Nanobody replacements against a Chloroflexota transglycosylase SLT domain-containing protein

The target is a transglycosylase SLT domain-containing protein from a Chloroflexota bacterium.

Target sequence: MVLAEPRLREVLRAAGWPRSELDNAVTIAFHESRWNPRAINSDDPSGGSYGLFQINGWWKYFGEDEVGERFDPVLAVRPLYNARYALRIWRKSGWKPWSTKRFI

Starting nanobody, numbered sequentially along the chain: QVQLQESGGGLVQAGESLRLSCAASGGTLDSSPSGWFRQAPGKEREFVASIRSNGRISYAMDFVKGRFTISRDNSKNTLYLQMNSLKPEDTAVYYCAAKLEVEDTDENEFEYYWGQGTQVTVSS

Co-folded model of the target and the binder:
Amino acid sequence: MVLAEPRLREVLRAAGWPRSELDNAVTIAFHESRWNPRAINSDDPSGGSYGLFQINGWWKYFGEDEVGERFDPVLAVRPLYNARYALRIWRKSGWKPWSTKRFI
Amino acid sequence: QVQLQESGGGLVQAGESLRLSCAASGGTLDSSPSGWFRQAPGKEREFVASIRSNGRISYAMDFVKGRFTISRDNSKNTLYLQMNSLKPEDTAVYYCAAKLEVEDTDENEFEYYWGQGTQVTVSS
């Protein structure tokens, strides 16, 4: 089910997103998934894109080495899990991994 | 256009060796996270070996450690997988993958690329 913006902001706060980045994260999630935590793009040749932030399945294989935790695509449709994992990526690389950063 | 092209697969007998190559074009493997994966018939794609941007190497499960060696030759923009002491259970399509910066853009964007795959068949 698509989240309403207030619920999405609750999820982002619970995941630990800094207050200064909440508006950006809301915008990125909109352009990635339209705030649908169950959004999956399996046609992506890089291994699919999952959930609110469309996290790439590549992180299943490289995430432990890159951000200290392997990405689990099964859990990726859970809003809090997805937002927490996106925060791990953001803390390392900022918005660079998301081409939708052009909207913020 | 960025591409990864695997080569070096084929049919071999158990106990033999193969060296797989993955040539990159349109982007550089230097300092890029990259690796090898495989997919046997009816199974999901699984991790084999990787190199981080800083050169650190990781191998999947103990059963491939010691038999397989991943390497990268930056002057040739090519990733390698040396496979020794091959067993029938190593039969699979082998894929390379890399996180590459997209060339000819105004932004520092990254894309994840997979090759088309090369078949390795190990007969008993």

All structures, and all verdicts on whether binding rises, falls or holds, are computed rather than measured.

The first mutant of the nanobody, Ser34→Gly/Tyr112→Phe, ranks worse than its parent, meaning the best design so far, here the starting sequence. The replacements remove hydroxyl groups from the CDR1 and CDR3 loops. Neither design can be placed reliably on the target, so contacts cannot explain the difference.

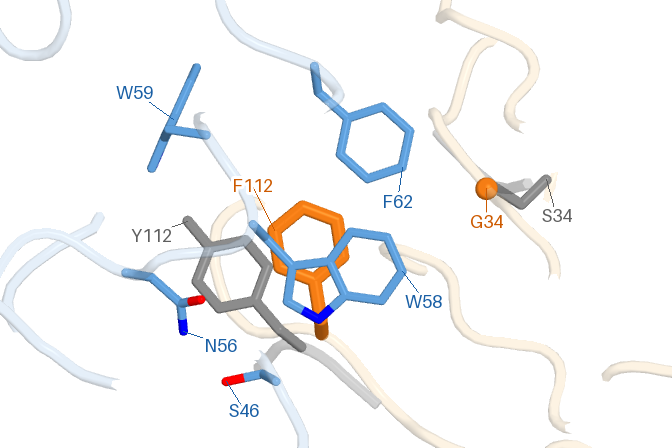
Ser34→Gly and Tyr112→Phe, with old side chains in gray, new ones in orange, and target residues including Trp58, Trp59 and Phe62 in blue. Throughout, dashed lines are the polar contacts of just the one model drawn; the text goes by what most predictions agree on, which may be fewer bonds.

With Lys99→Arg/Glu109→Val, both in CDR3, computed binding goes up. The model now settles on a definite complex, in which Arg99 lies against target Trp58 and Val109 against target Ser99. Arginine's flat guanidinium group suits an aromatic ring, and valine is easier to bury than a charged glutamate, so either could contribute. This mutant becomes the parent.

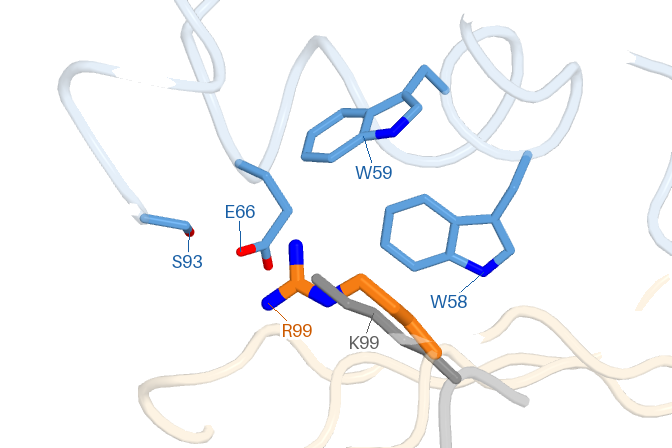
Lys99→Arg with target Trp58, Trp59, Glu66 and Ser93.

Ser58→Asp/Tyr112→Phe is predicted to bind more weakly. In CDR2, Ser58 hydrogen-bonds to target Asp65, and aspartate puts a like charge there instead, a plausible source of repulsion. Binder Ser50 also loses its hydrogen bond to that residue. Phe112 stays against target Asn56 and Trp58 but cannot make tyrosine's hydrogen bond to target Trp59. The parent is kept.

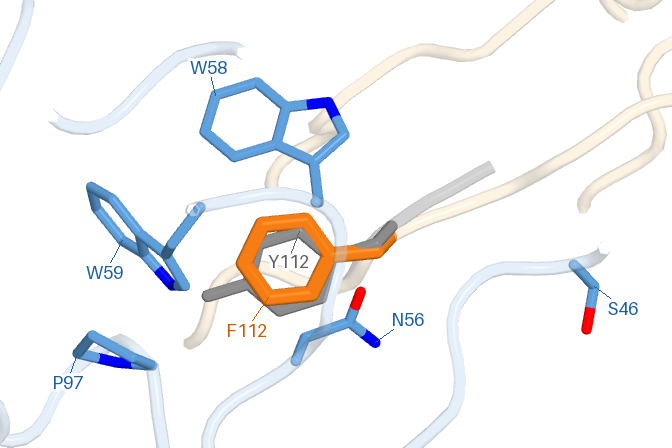
Tyr112→Phe among target Asn56, Trp58 and Trp59.

The calculation disfavors Ser58→Lys/Phe110→Arg. In the parent, Phe110 of CDR3 rests against target Ser93, Lys96 and Pro97, with a main-chain hydrogen bond to that lysine. Arginine would trade a hydrophobic ring for a positive charge beside another positive charge. Lys58 might seem a match for target Asp65, but the mutant gives no reliable complex in which to check.

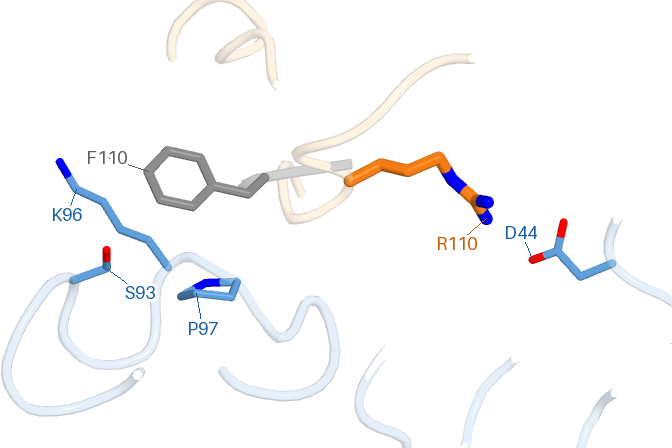
Phe110→Arg with target Asp44, Ser93, Lys96 and Pro97.

Arg52→Thr/Tyr112→Phe leaves computed binding about the same, and the parent stays. Thr52 in CDR2 still touches target Asp65 but gives up arginine's salt bridge. Binder Arg56 forms one instead, which may compensate. Phe112 keeps a ring against target Asn56, Trp58 and Trp59, so the tyrosine hydroxyl appears dispensable in this combination.

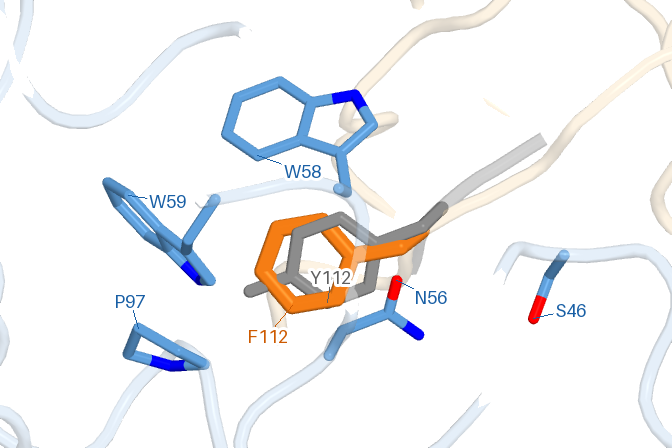
Tyr112→Phe, drawn with target Asn56, Trp58, Trp59 and Pro97.

Arg52→Thr/Tyr112→Pro ranks worse than the parent. It differs from the previous mutant only at position 112, which points to proline as the cost. Pro112 reaches only target Trp58, the nanobody shifts, and its framework residue Phe37 leaves target Phe62. This patch seems to prefer a broad aromatic ring, although proline's constraint on the backbone may matter too.

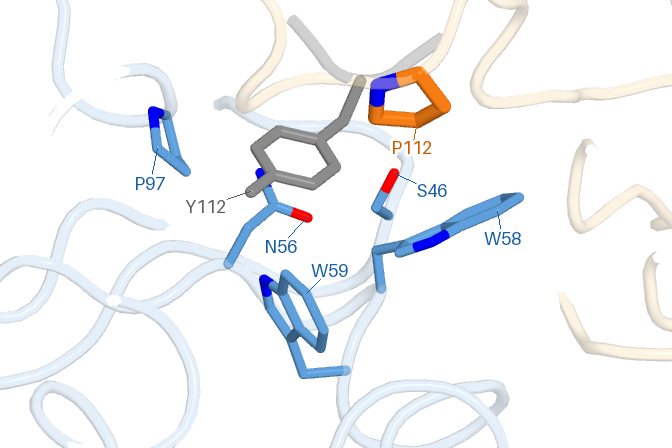
Tyr112→Pro with target Asn56, Trp58 and Trp59.

For Ser58→Asp/Arg99→Met, computed binding goes down sharply. No dependable complex emerges, so any explanation must come from the parent's contacts. Aspartate would again face target Asp65, while methionine removes the flat, charged group of the arginine lying on target Trp58. Their separate costs are unknown.

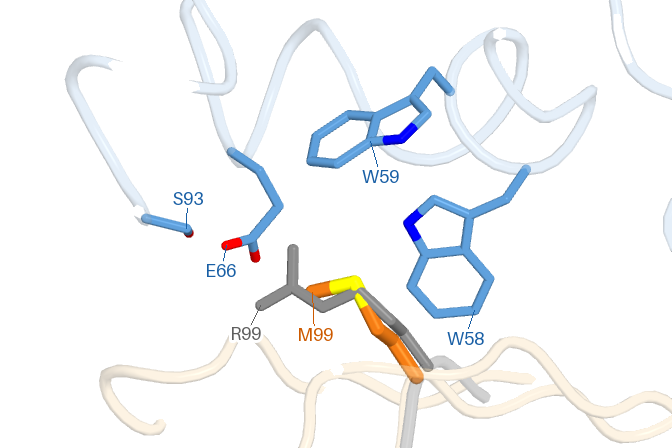
Arg99→Met alongside target Trp58, Trp59, Glu66 and Ser93.

Pro33→Thr/Arg52→Thr/Tyr112→Phe ranks far worse. The last two replacements were neutral together, so Thr33 accounts for the drop in this background. The parent's Pro33, in CDR1, sits against target Trp58 and Glu66, whereas the mutant has no well-defined placement. Proline probably supplies both a compact packing surface and a restrained loop shape.

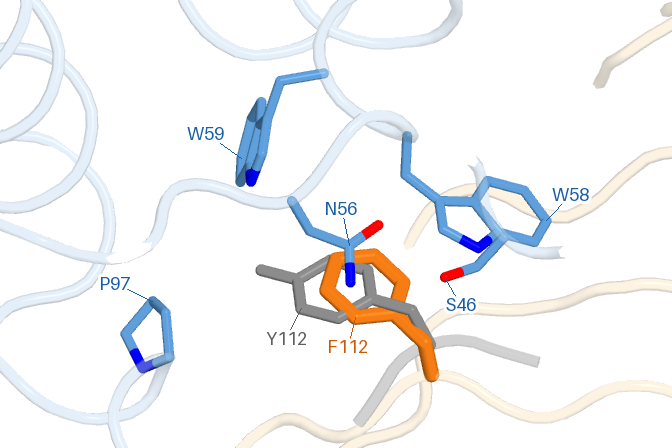
The Tyr112→Phe replacement with target Ser46, Asn56, Trp58 and Trp59.

Arg56→Thr/Thr105→Asp/Asn108→Glu is predicted to bind much more tightly, and all three replacements pass into the new parent. The contacts do not explain the gain. Binder positions 56 in CDR2 and 105 in CDR3 have no persistent partner before or after, and Glu108 keeps the backbone hydrogen bond that Asn108 made to target Lys101. Each replacement makes the nanobody more negative, which might suit target Lys96, Lys101 and Arg102, but this is only an inference.

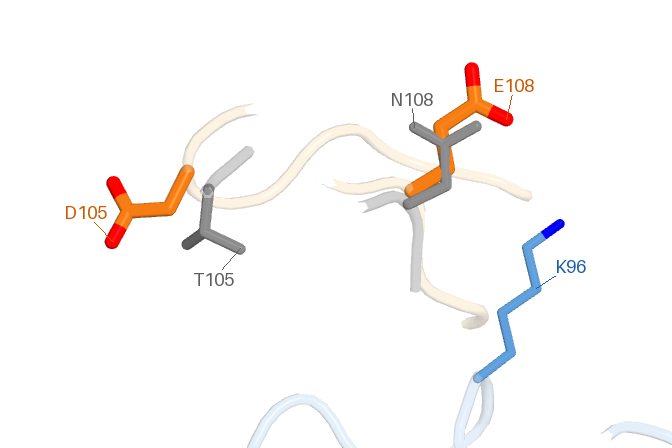
Asn108→Glu and Thr105→Asp with target Lys96.

Asn54→Ser/Ser58→Ile, both in CDR2, is strongly disfavored by the calculation. Little changes at either site: residue 54 makes no lasting contact, and residue 58 only grazes target Asp65 as serine or as isoleucine. Binder Ser50 loses its hydrogen bond to that aspartate, but the contacts leave so large a drop mostly unexplained.

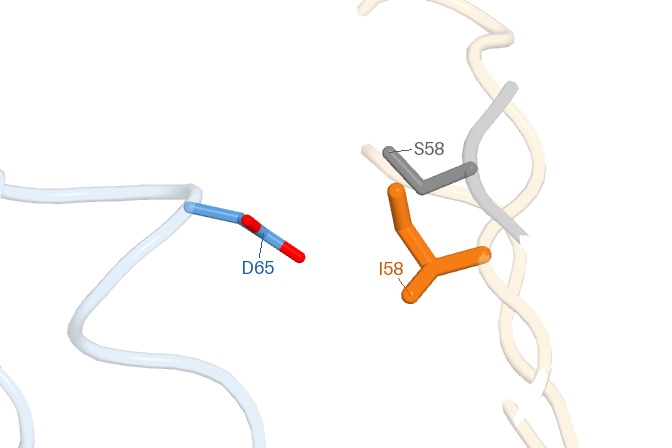
Ser58→Ile with target Asp65.

Ser53→Asn/Ser58→Asp is predicted to destabilize the complex greatly. Ser53 in CDR2 hydrogen-bonds to target Glu66 through both backbone and side chain, and the longer asparagine loses this hold. Asp58 again brings negative charge close to target Asp65. Binder Arg99 gains a salt bridge to target Glu66, apparently too little to offset the poorer fit to these acidic residues.

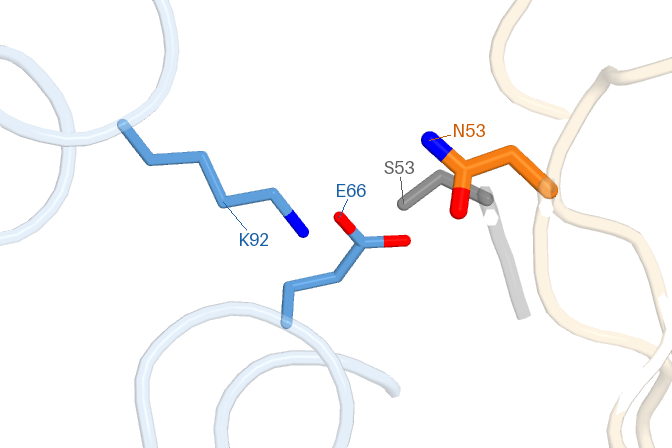
Ser53→Asn with target Glu66 and Lys92.

With Pro33→Asn/Ala98→Tyr, computed binding falls steeply. Asn33 touches target Trp58 and Phe62 and hydrogen-bonds to target Glu66, but binder Ser53 loses its bonds to that glutamate, and binder Arg52 its salt bridge to target Asp65. In CDR3, Ala98 brushes target Trp58, while the much larger tyrosine finds no stable partner. The new contacts seem to come at the expense of established ones.

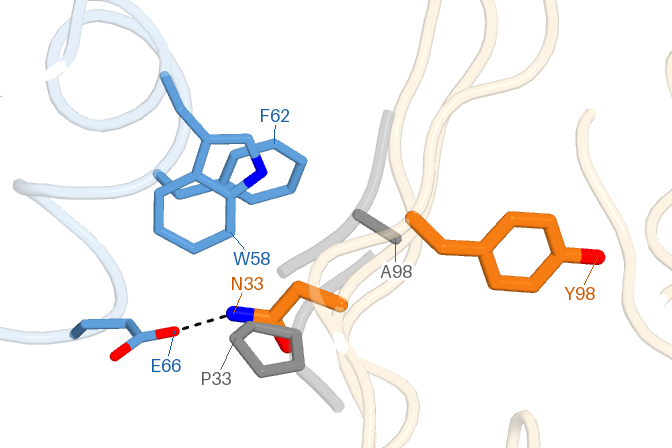
Pro33→Asn and Ala98→Tyr with target Trp58, Phe62 and Glu66.

Arg52→Thr/Ser58→Ile ranks better and becomes the parent. Thr52 gives up the salt bridge to target Asp65 and only skims it and Glu66, while Ile58 now packs against the aspartate. Ile58 fared badly alongside Ser54, so its value may depend on its neighbors; perhaps shortening residue 52 makes room for it. Binder Ser50 loses its hydrogen bond to target Asp65 here too, suggesting that this bond is not essential.

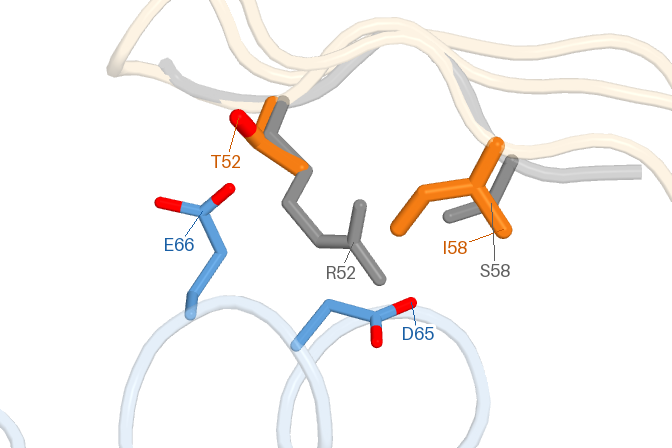
Arg52→Thr and Ser58→Ile with target Asp65 and Glu66.

Glu107→Val/Tyr112→Phe is predicted to bind far more weakly. Val107 in CDR3 still touches target Lys101 but cannot form glutamate's salt bridge. Phe112 retains only target Trp58, losing Asn56 and Trp59. Because Phe112 was tolerated in an earlier combination, the lost charge pair is a reasonable suspect, but the ring also fits less well here and both may contribute.

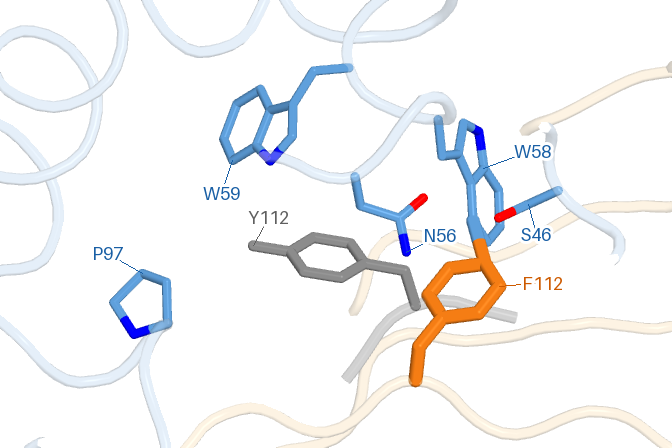
Tyr112→Phe shown with target Asn56, Trp58, Trp59 and Pro97.

Ser50→Tyr/Ser53→Thr, in CDR2, ranks far worse. Tyr50 makes fuller contact with target Phe62 than serine does, but binder Ala97 loses its own contact with that ring. Thr53 keeps a side-chain hydrogen bond to target Glu66 while losing the backbone bond to it and the bond to target Lys92. The added bulk may disturb a close fit that the serines allow.

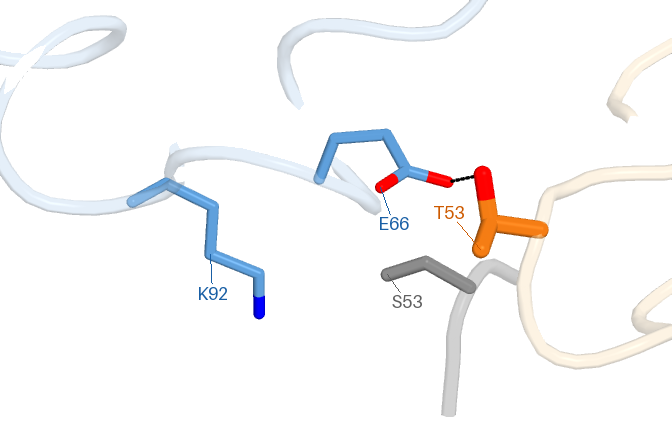
Ser53→Thr with target Glu66 and Lys92.

The calculation strongly disfavors Glu101→Leu/Tyr112→Pro. In the parent's CDR3, Glu101 forms a salt bridge with target Lys96, which leucine cannot do, and Tyr112 covers target Asn56, Trp58 and Trp59, which proline failed to span before. The mutant cannot be positioned with confidence, consistent with losing both a charge pair and an aromatic anchor.

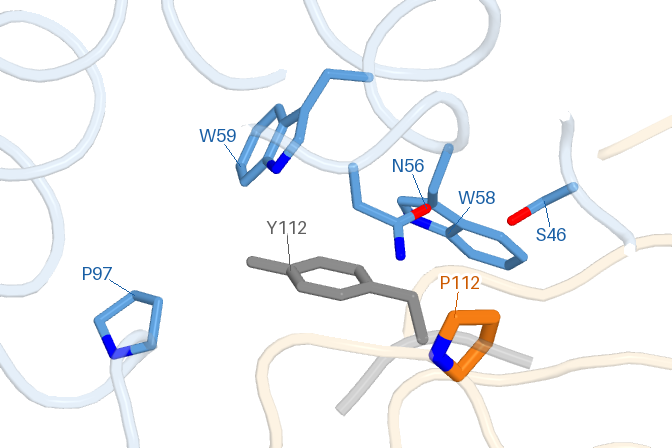
Tyr112→Pro among target Asn56, Trp58, Trp59 and Pro97.

Computed binding also goes far down with Phe110→Pro/Tyr112→Ser. Both aromatic side chains disappear, one from around target Pro97 and the other from the target's Trp58 and Trp59. Proline also lacks an amide hydrogen and could upset the main-chain pairing with target Lys96. The mutant's placement is uncertain, so these reasons are inferred from the parent.

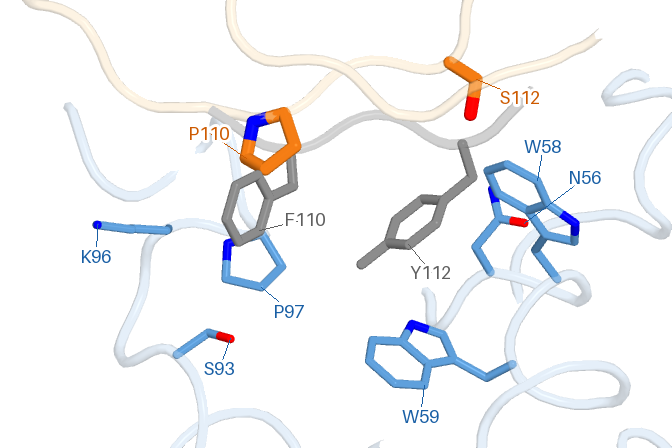
Phe110→Pro and Tyr112→Ser with target Trp58, Trp59, Lys96 and Pro97.

Pro33→Asp/Tyr112→Val is predicted to destabilize the complex severely. Asp33 still meets target Trp58 and adds Phe62, but sets a negative charge near target Glu66. Val112 reaches only target Trp58, suggesting that a small hydrophobic group cannot stand in for the ring. Elsewhere, binder Ile58 leaves target Asp65, and binder Ser53 loses its bond to target Lys92.

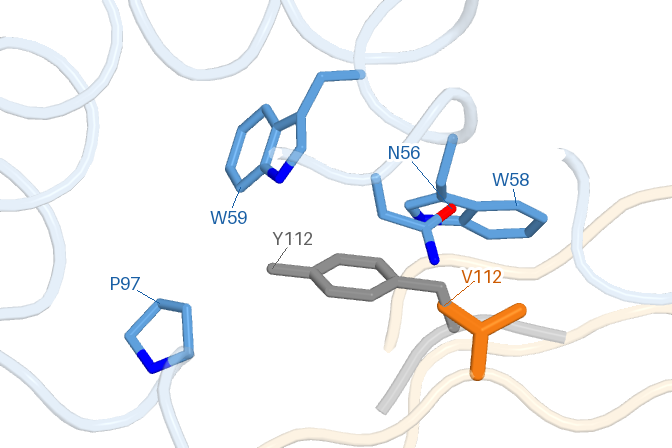
Tyr112→Val with target Asn56, Trp58, Trp59 and Pro97.

Asp104→Ile/Tyr112→Arg ranks far worse, leaving the parent unchanged. Ile104 in CDR3 abandons aspartate's salt bridge to target Arg102. Arg112 gains one to target Asp44 and stays against target Asn56 and Trp58, but loses Trp59, while binder Pro33 and Phe37 change packing partners. The new charge pair apparently does not repay these disturbances.

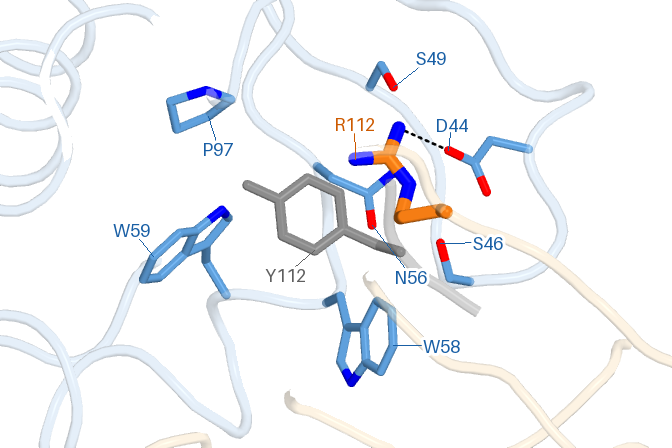
Tyr112→Arg with target Asp44, Asn56, Trp58 and Trp59.

The best design overall carries Arg52→Thr/Arg56→Thr/Ser58→Ile/Lys99→Arg/Thr105→Asp/Asn108→Glu/Glu109→Val. It ranks far better than the start and has a confidently modelled interface.

Final sequence: QVQLQESGGGLVQAGESLRLSCAASGGTLDSSPSGWFRQAPGKEREFVASITSNGTIIYAMDFVKGRFTISRDNSKNTLYLQMNSLKPEDTAVYYCAARLEVEDDDEEVFEYYWGQGTQVTVSS

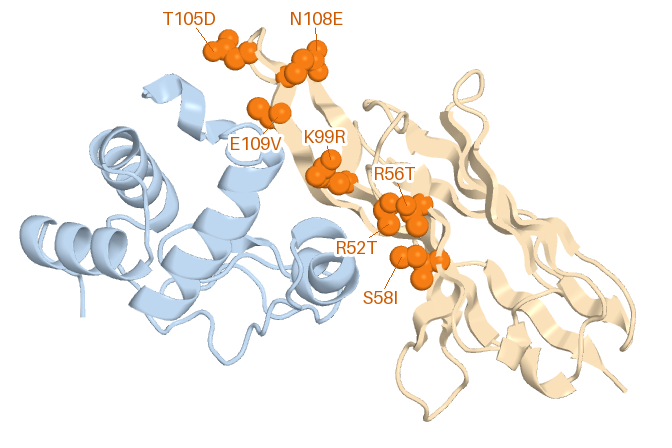
The final complex, with the target pale blue, the nanobody pale orange, and side chains that differ from the start as orange spheres.

The predictions favor a binder that covers the target's aromatic helical surface. Binder Pro33 and Arg99 lie on target Trp58, and binder Tyr112 spans target Asn56, Trp58 and Trp59. Binder Phe37, Ala97 and Trp114 extend the cover over target Tyr61 and Phe62. Position 112 does best with an aromatic ring, with tyrosine the safer choice. Binder Phe110 supplies another ring against target Lys96 and Pro97, and binder Val109 a small hydrophobic group against target Ser99.

Around this core, the calculation favors acidic CDR3 side chains, with binder Glu101, Asp104 and Glu107 pairing with target Lys96, Arg102 and Lys101, respectively. In CDR2 it favors a small serine at 53 to hydrogen-bond with target Glu66 and Lys92, and Ile58 together with Thr52 beside target Asp65.

The predictions argue against aspartate at binder positions 33 or 58, near the target's acidic residues, and against added bulk at 50, 53 or 98. They also disfavor removing the binder's Pro33, its CDR3 rings or its CDR3 salt bridges. Most of these preferences come from replacements made together, so they are firmer for the combinations than for any single residue.